The target was a DUF2653 domain-containing protein from Peribacillus deserti, or possibly one domain of it.

Target sequence: MEILFNEQDLIDSLCVYTSLRENIPPEQVQADLGYDQEYGFSASSLAYGRTLRFDEQDMIDAVADYLQEYHQFRPDSLHVKFSYLEEDGIAAVIQVNNSY

Starting nanobody: QVQLQESGGGLVAAGGSLRLSCAASGNISSIKTTGWYRQAPGKERELVASIASDGIIIYADSVKGRFTISRDNAKNTVYLAMASLKPEDTAVYYCAASRLHAPGYGPGDEGYYDYWGQGTQVTVSS

Structure prediction before any mutation:
């Protein structure tokens, strides 16, 4: 089973991730995604003048938390892969493993 | 209550295409996820695809790249566009919809879905 996150889905997961950790309404959070060929995937969020920076593992955690909270997936069953395409931007594919 | 009505099933040659429709009526504002399941004779019912109100889409590995799920909110209808059909896609296709569930159920679990359609037959000839 495979779950698809487009760029907006990833942004939404980071907004919720920031909201829960900073106790800020998610509509007050602006998130941005980044890809660098040398350093890989990253992201940031901005809320009330404060910037938080996320590495790839933080982005994975945000996706897993979102899927657990809103879609009832177990985080330990998820394998997240990010991709960058100039046409589509940053996206993720999540494989769901039921072998636990 | 929510009522689901499938349409668009039929007989098609291998390599052909079909589009299934699932029209929802009743208390549709409570629907979180709409999905398609299928059951071939002698097999368990399996998830084909689902689309949630937040736009998250799930596909079974067996249909990835061939099937596309979409939603028309104005018509309260979810579509399954099926391309490159194979004989192994032959099954009864069921539309299913869910509301928010207790922990322990997710979109890949049949117990997640509260409402089921009557099913529509898809037959793919070789």

The site combined the target's N-terminal stretch, Met1 to Phe5, with helical residues Asp9, Tyr66 and His71 and loop residues Gln72 and Phe73. The nanobody's CDR2 paired with the N-terminal strand, backbone to backbone. Numbering is sequential along each chain and follows no antibody scheme. All structures and outcomes here were predicted by computer, and none was tested experimentally.

The first trial made A102L in CDR3, where the alanine had no steady contact with the target. Taken on its own, A102L was predicted to disfavor binding. The variant could not be placed confidently on the target, so its contacts offered no explanation.

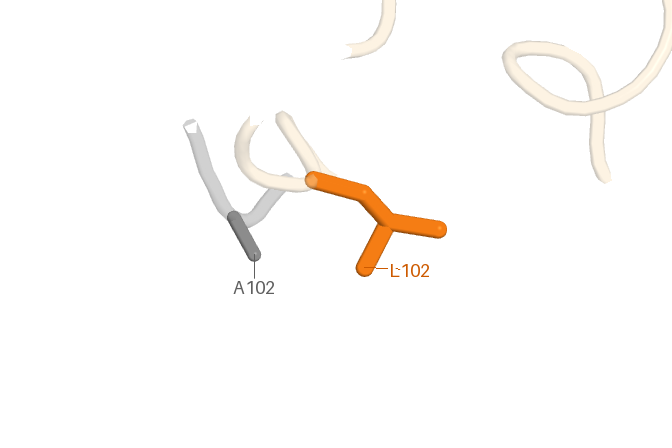
A102L, with the old side chain gray and the new one orange; target residues, blue in close-ups, are too distant to appear here. Here and below, any dashes link polar atoms that lie close in one sampled model; only those that persist from model to model count as bonds in the text.

Next came K32P and D54V together. Lys32 in CDR1 had hydrogen-bonded to the backbone of target Tyr70, and Asp54 in CDR2 to target Tyr66 and His71. The predicted outcome was a loss of binding, with no reliable bound arrangement. Valine cannot make aspartate's hydrogen bonds and proline restricts the backbone, so either might have been responsible.

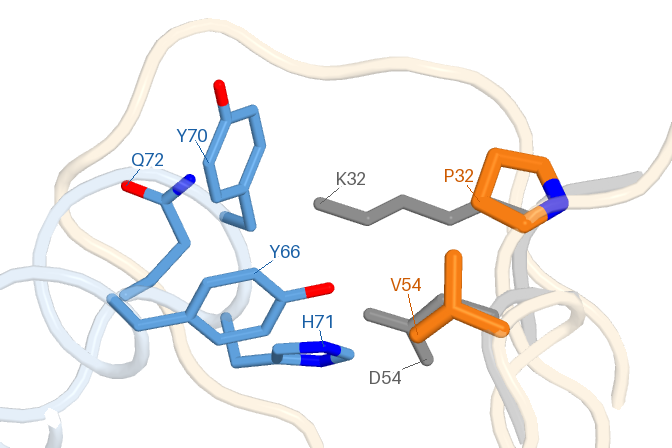
K32P and D54V, laid onto the earlier design's pose, near target Tyr66, Tyr70 and His71.

K32N then replaced only the lysine that reached target Tyr70. What it did in the model, basically, was leave binding about as it was, and the starting design stayed. Asn32 made no lasting contact, suggesting that the lysine's bond was dispensable and that the previous loss came from D54V or from proline itself.

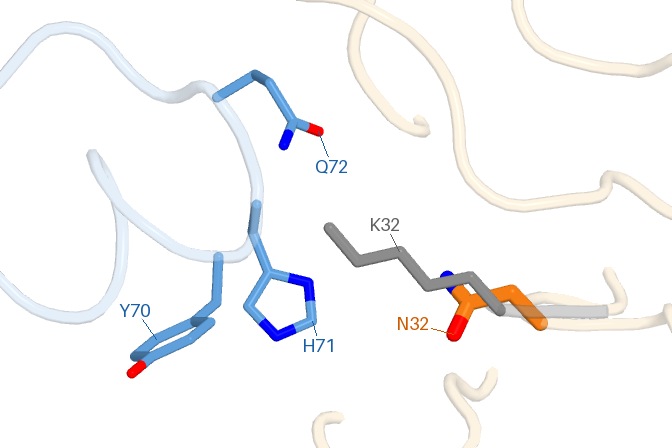
K32N beside target Tyr70, His71 and Gln72.

I56L changed a CDR2 isoleucine nestled among target Phe5, Asp9, Tyr66 and His71. The variant showed reduced predicted binding and found no convincing position on the target. Leucine is the same size but branches farther from the backbone, so shape probably mattered here.

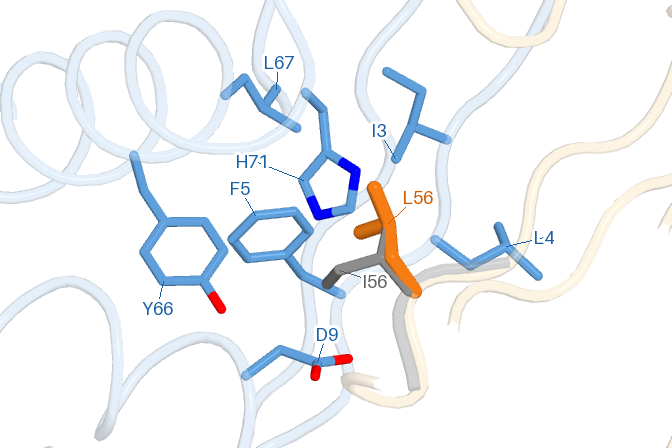
I56L among target Phe5, Asp9, Tyr66 and His71.

I58F enlarged another CDR2 isoleucine, which lay against target Met1, Ile3 and Phe73. In the model, this variant looked like a worse binder than the best design so far. Its placement was uncertain, perhaps because the ring was too bulky for that hydrophobic patch.

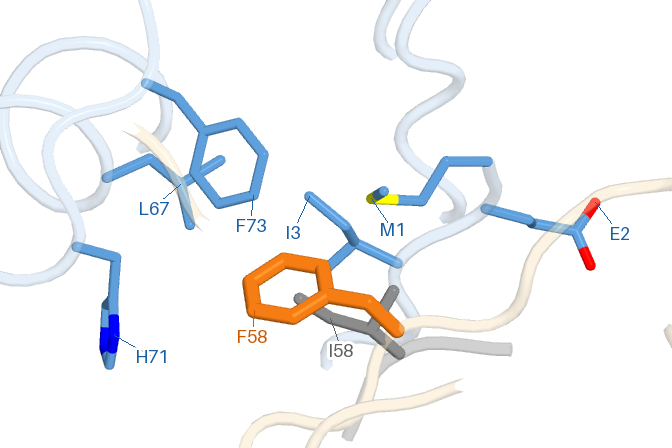
I58F near target Met1, Ile3 and Phe73.

I57L and Y59Q altered the paired CDR2 strand. Ile57 shared a backbone hydrogen bond with target Leu4, while Tyr59 shared one with target Glu2 and also leaned on Leu4. Taken together, the mutations were predicted to favor binding, and both were carried forward. The existing contacts survived, Leu57 added packing against Leu4, and Gln59 added a hydrogen bond to Glu2. Either addition could have reinforced the pairing.

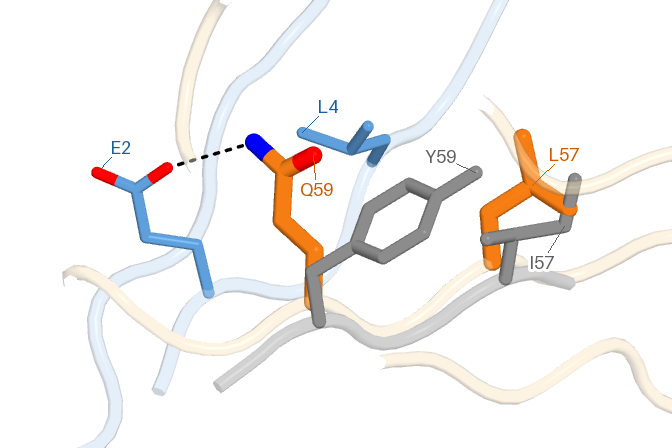
I57L and Y59Q alongside target Glu2 and Leu4.

Y105L replaced a CDR3 tyrosine that only grazed target Gln72. The computed outcome was no real change in binding, and tyrosine stayed. Leucine grazed the same residue, suggesting that neither side chain contributed much.

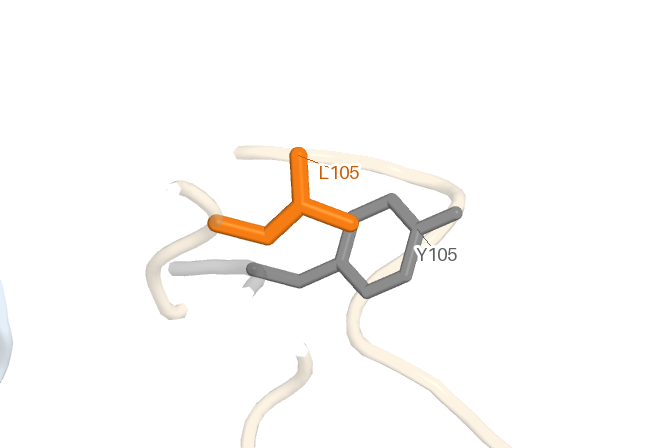
Y105L, with no target residue near enough to draw.

G106H put a side chain on a CDR3 glycine that had just brushed target His71. What it did was boost predicted binding substantially, making this the best design so far. His106 rested against target Phe73, where its flat ring plausibly covered aromatic surface that glycine could not reach.

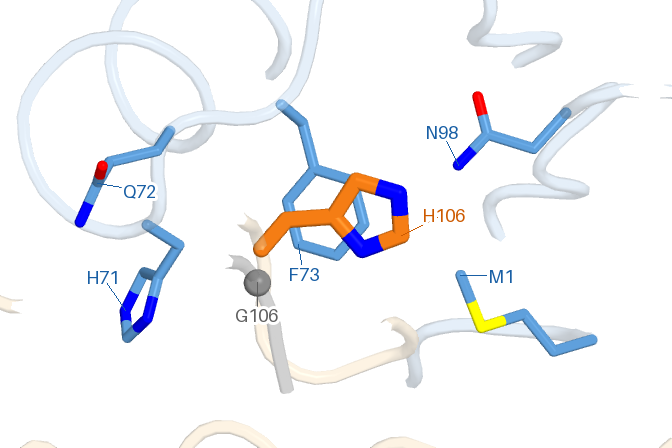
G106H near target His71, Gln72 and Phe73.

A102T and H106T followed. By now the nanobody's Ala102 made a backbone hydrogen bond to target Gln72, while His106 lay on target Phe73. The variant showed reduced binding in the model. Both contacts persisted, so they did not explain the drop, though threonine may have been a poor substitute for a ring.

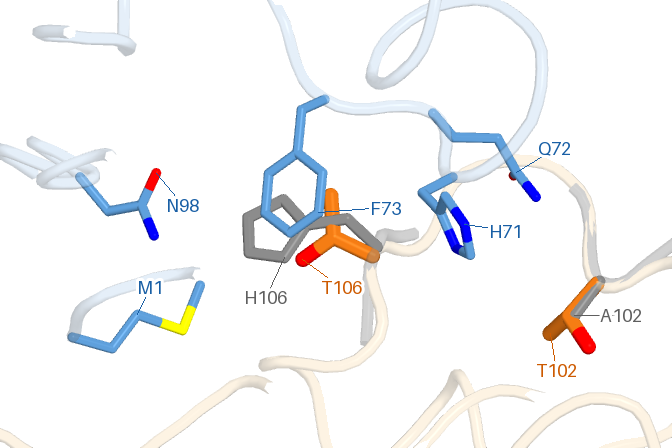
A102T and H106T near target Gln72 and Phe73.

A52L extended a CDR2 alanine that scarcely reached target His71. The modelled variant looked like a better binder than the best design so far and took its place. Leu52 packed against His71, while the nanobody's Ile56 gave up its contact there. The longer side chain probably filled the space beside that ring more effectively.

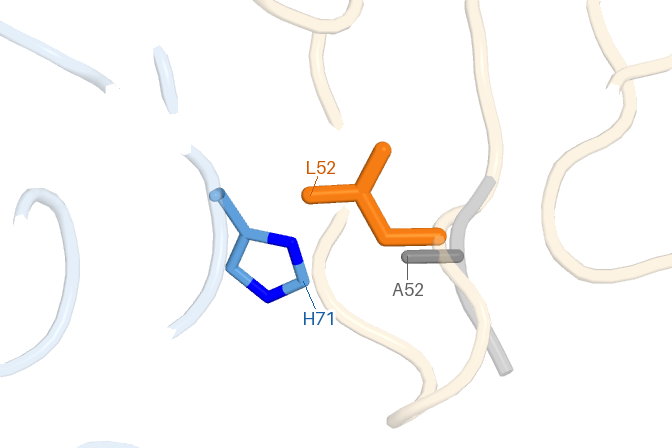
A52L beside target His71.

The next trial combined D54K and P107T. Asp54 hydrogen-bonded to target Tyr66 and His71, and Pro107 in CDR3 sat against target His71 and Phe73. As a pair, the mutations were predicted to disfavor binding strongly. Lys54 lay against target Tyr70 and His71 without those hydrogen bonds, and Thr107 had no stable contact. The nanobody's His101, Tyr105 and His106 also lost their holds on Gln72 and Phe73. CDR3 seemed to have loosened broadly, although neither mutation could be blamed alone.

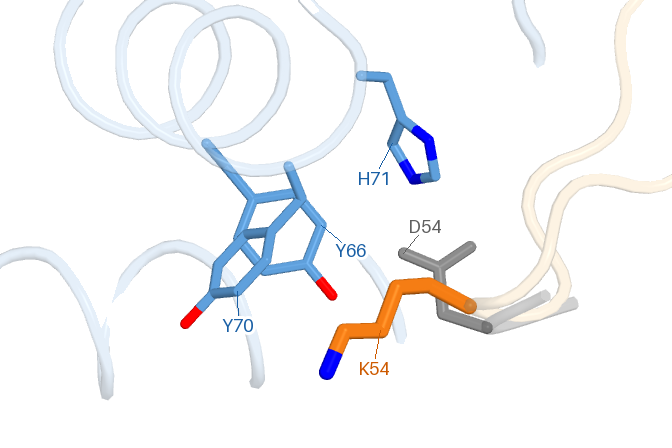
D54K near target Tyr66, Tyr70 and His71.

L57N and Y105T changed the leucine paired with target Leu4 and the tyrosine that now had a backbone hydrogen bond to target Gln72. The outcome was a predicted loss of binding. Asn57 kept both kinds of contact with Leu4, but Thr105 only skimmed Gln72, which the nanobody's His106 now touched. The missing bond, or a polar amide against a hydrophobic leucine, could have accounted for the loss.

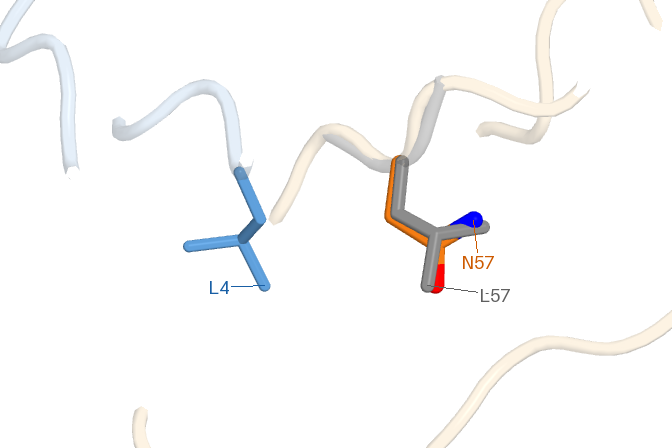
L57N beside target Leu4.

H106G returned the histidine on target Phe73 to glycine. What this did was sharply reduce computed binding. Gly106 made no steady contact, and the backbone bond between the nanobody's Tyr105 and target Gln72 vanished too. The histidine therefore seemed both to supply packing and to steady its stretch of CDR3.

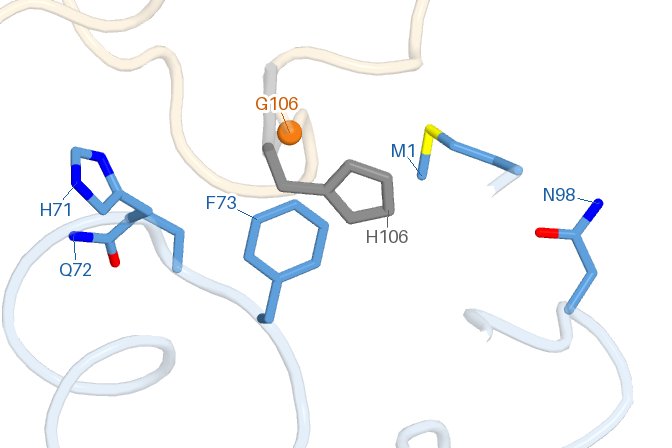
H106G near target His71, Gln72 and Phe73.

H106Q and G108D changed that same histidine and a CDR3 glycine in faint contact with target Met1. The variant showed weaker predicted binding. Gln106 still met Phe73, and Asp108 packed against Met1 and hydrogen-bonded to target Asn98. However, Ile56 lost contact with target Asp9, and Tyr105 lost its bond to target Gln72. Those losses may have outweighed the gains.

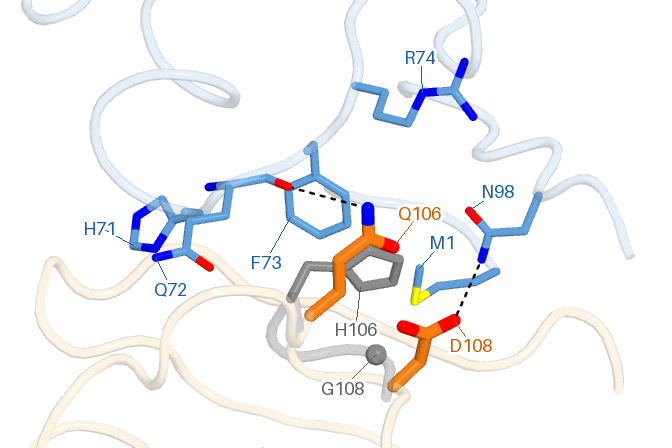
H106Q and G108D near target Met1, Phe73 and Asn98.

L57F put a ring in place of the CDR2 leucine lying along target Leu4. In the prediction, it looked like a worse binder than the best design so far. Phe57 kept the backbone bond and packing, and framework Asp61 gained a bond to the backbone of target Met1, but Ile56 lost target Asp9. The extra bulk may have shifted the strand.

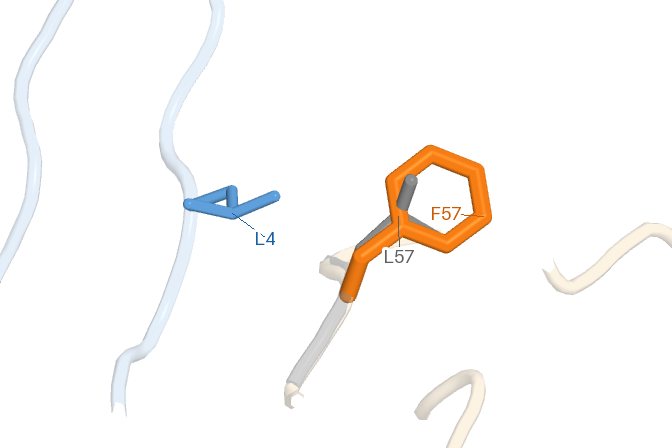
L57F beside target Leu4.

I58R introduced a charge where isoleucine touched target Met1, Ile3 and Phe73. Taken on its own, it was predicted to disfavor binding heavily, and no trustworthy complex emerged. Together with I58F, this suggested that the patch needed a compact nonpolar side chain.

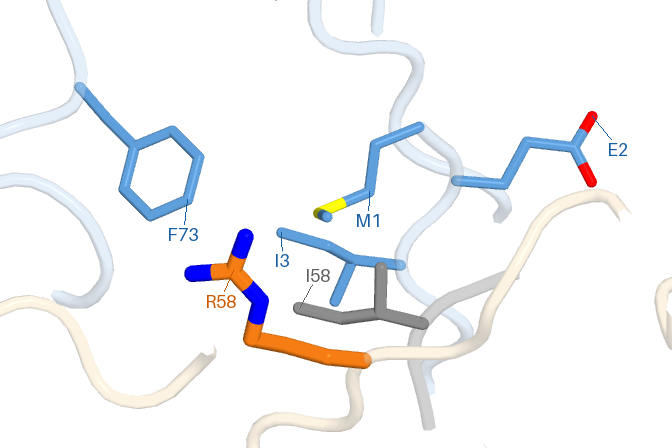
I58R near target Met1, Ile3 and Phe73.

I56L returned, this time with P103F in CDR3. Ile56 contacted target Phe5, Asp9 and Tyr66, while Pro103 hardly touched target Gln72. The modelled outcome was a loss of binding. Leu56 kept Phe5 and Asp9 but lost Tyr66, Phe103 remained peripheral, and the nanobody's His101 came away from Gln72. This fitted the earlier preference for isoleucine, though removing proline might also have disturbed CDR3.

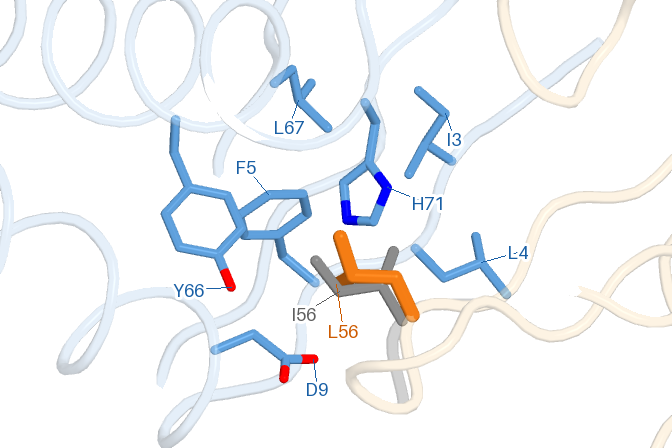
I56L among target Phe5, Asp9 and Tyr66.

H106M swapped the histidine against target Phe73 for a flexible, nonpolar chain. What it did, in the model, was reduce binding. Met106 still packed against Phe73, so merely touching that residue was apparently not enough. Histidine's flat shape or polarity may have made the difference.

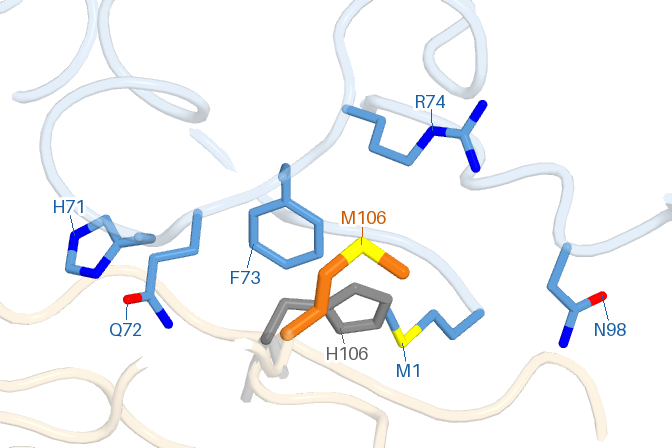
H106M near target His71, Gln72 and Phe73.

The best design overall carried A52L, I57L, Y59Q and G106H. It was predicted to bind far better than the starting nanobody, with a confidently modelled interface.

Final sequence: QVQLQESGGGLVAAGGSLRLSCAASGNISSIKTTGWYRQAPGKERELVASILSDGILIQADSVKGRFTISRDNAKNTVYLAMASLKPEDTAVYYCAASRLHAPGYHPGDEGYYDYWGQGTQVTVSS

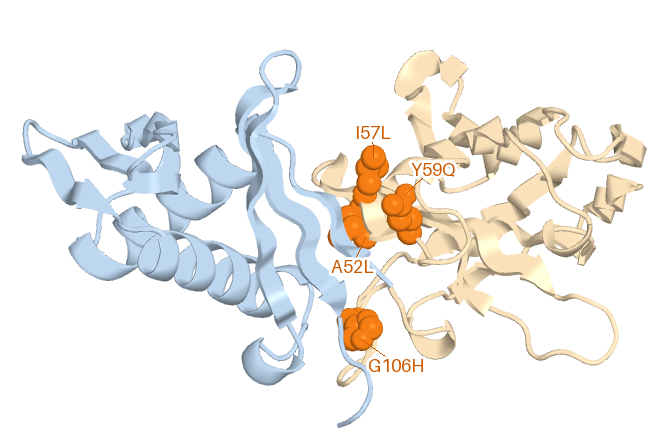
The final complex, with the target pale blue, the nanobody pale orange and the side chains that differ from the start as orange spheres.

For this target, the predictions favored a binder that paired CDR2 with the backbone of target Glu2 and Leu4, using Leu57 and Gln59, a combination whose benefit was only seen jointly. Isoleucines at binder positions 56 and 58 fitted the neighboring, largely hydrophobic surfaces. Asp54 supplied a short hydrogen-bonding side chain for target Tyr66 and His71, and Leu52 added nonpolar packing against His71. In CDR3, the predictions favored histidine at 106 against target Phe73, with Pro107 packed alongside and His101 and Tyr105 holding target Gln72.

They disfavored a ring or positive charge at binder position 58, leucine at 56, phenylalanine at 57, and methionine or especially glycine at 106. Leucine at 102 fared poorly in the starting design, as did every variant that replaced Asp54 or Pro107, although neither of those residues was ever changed alone.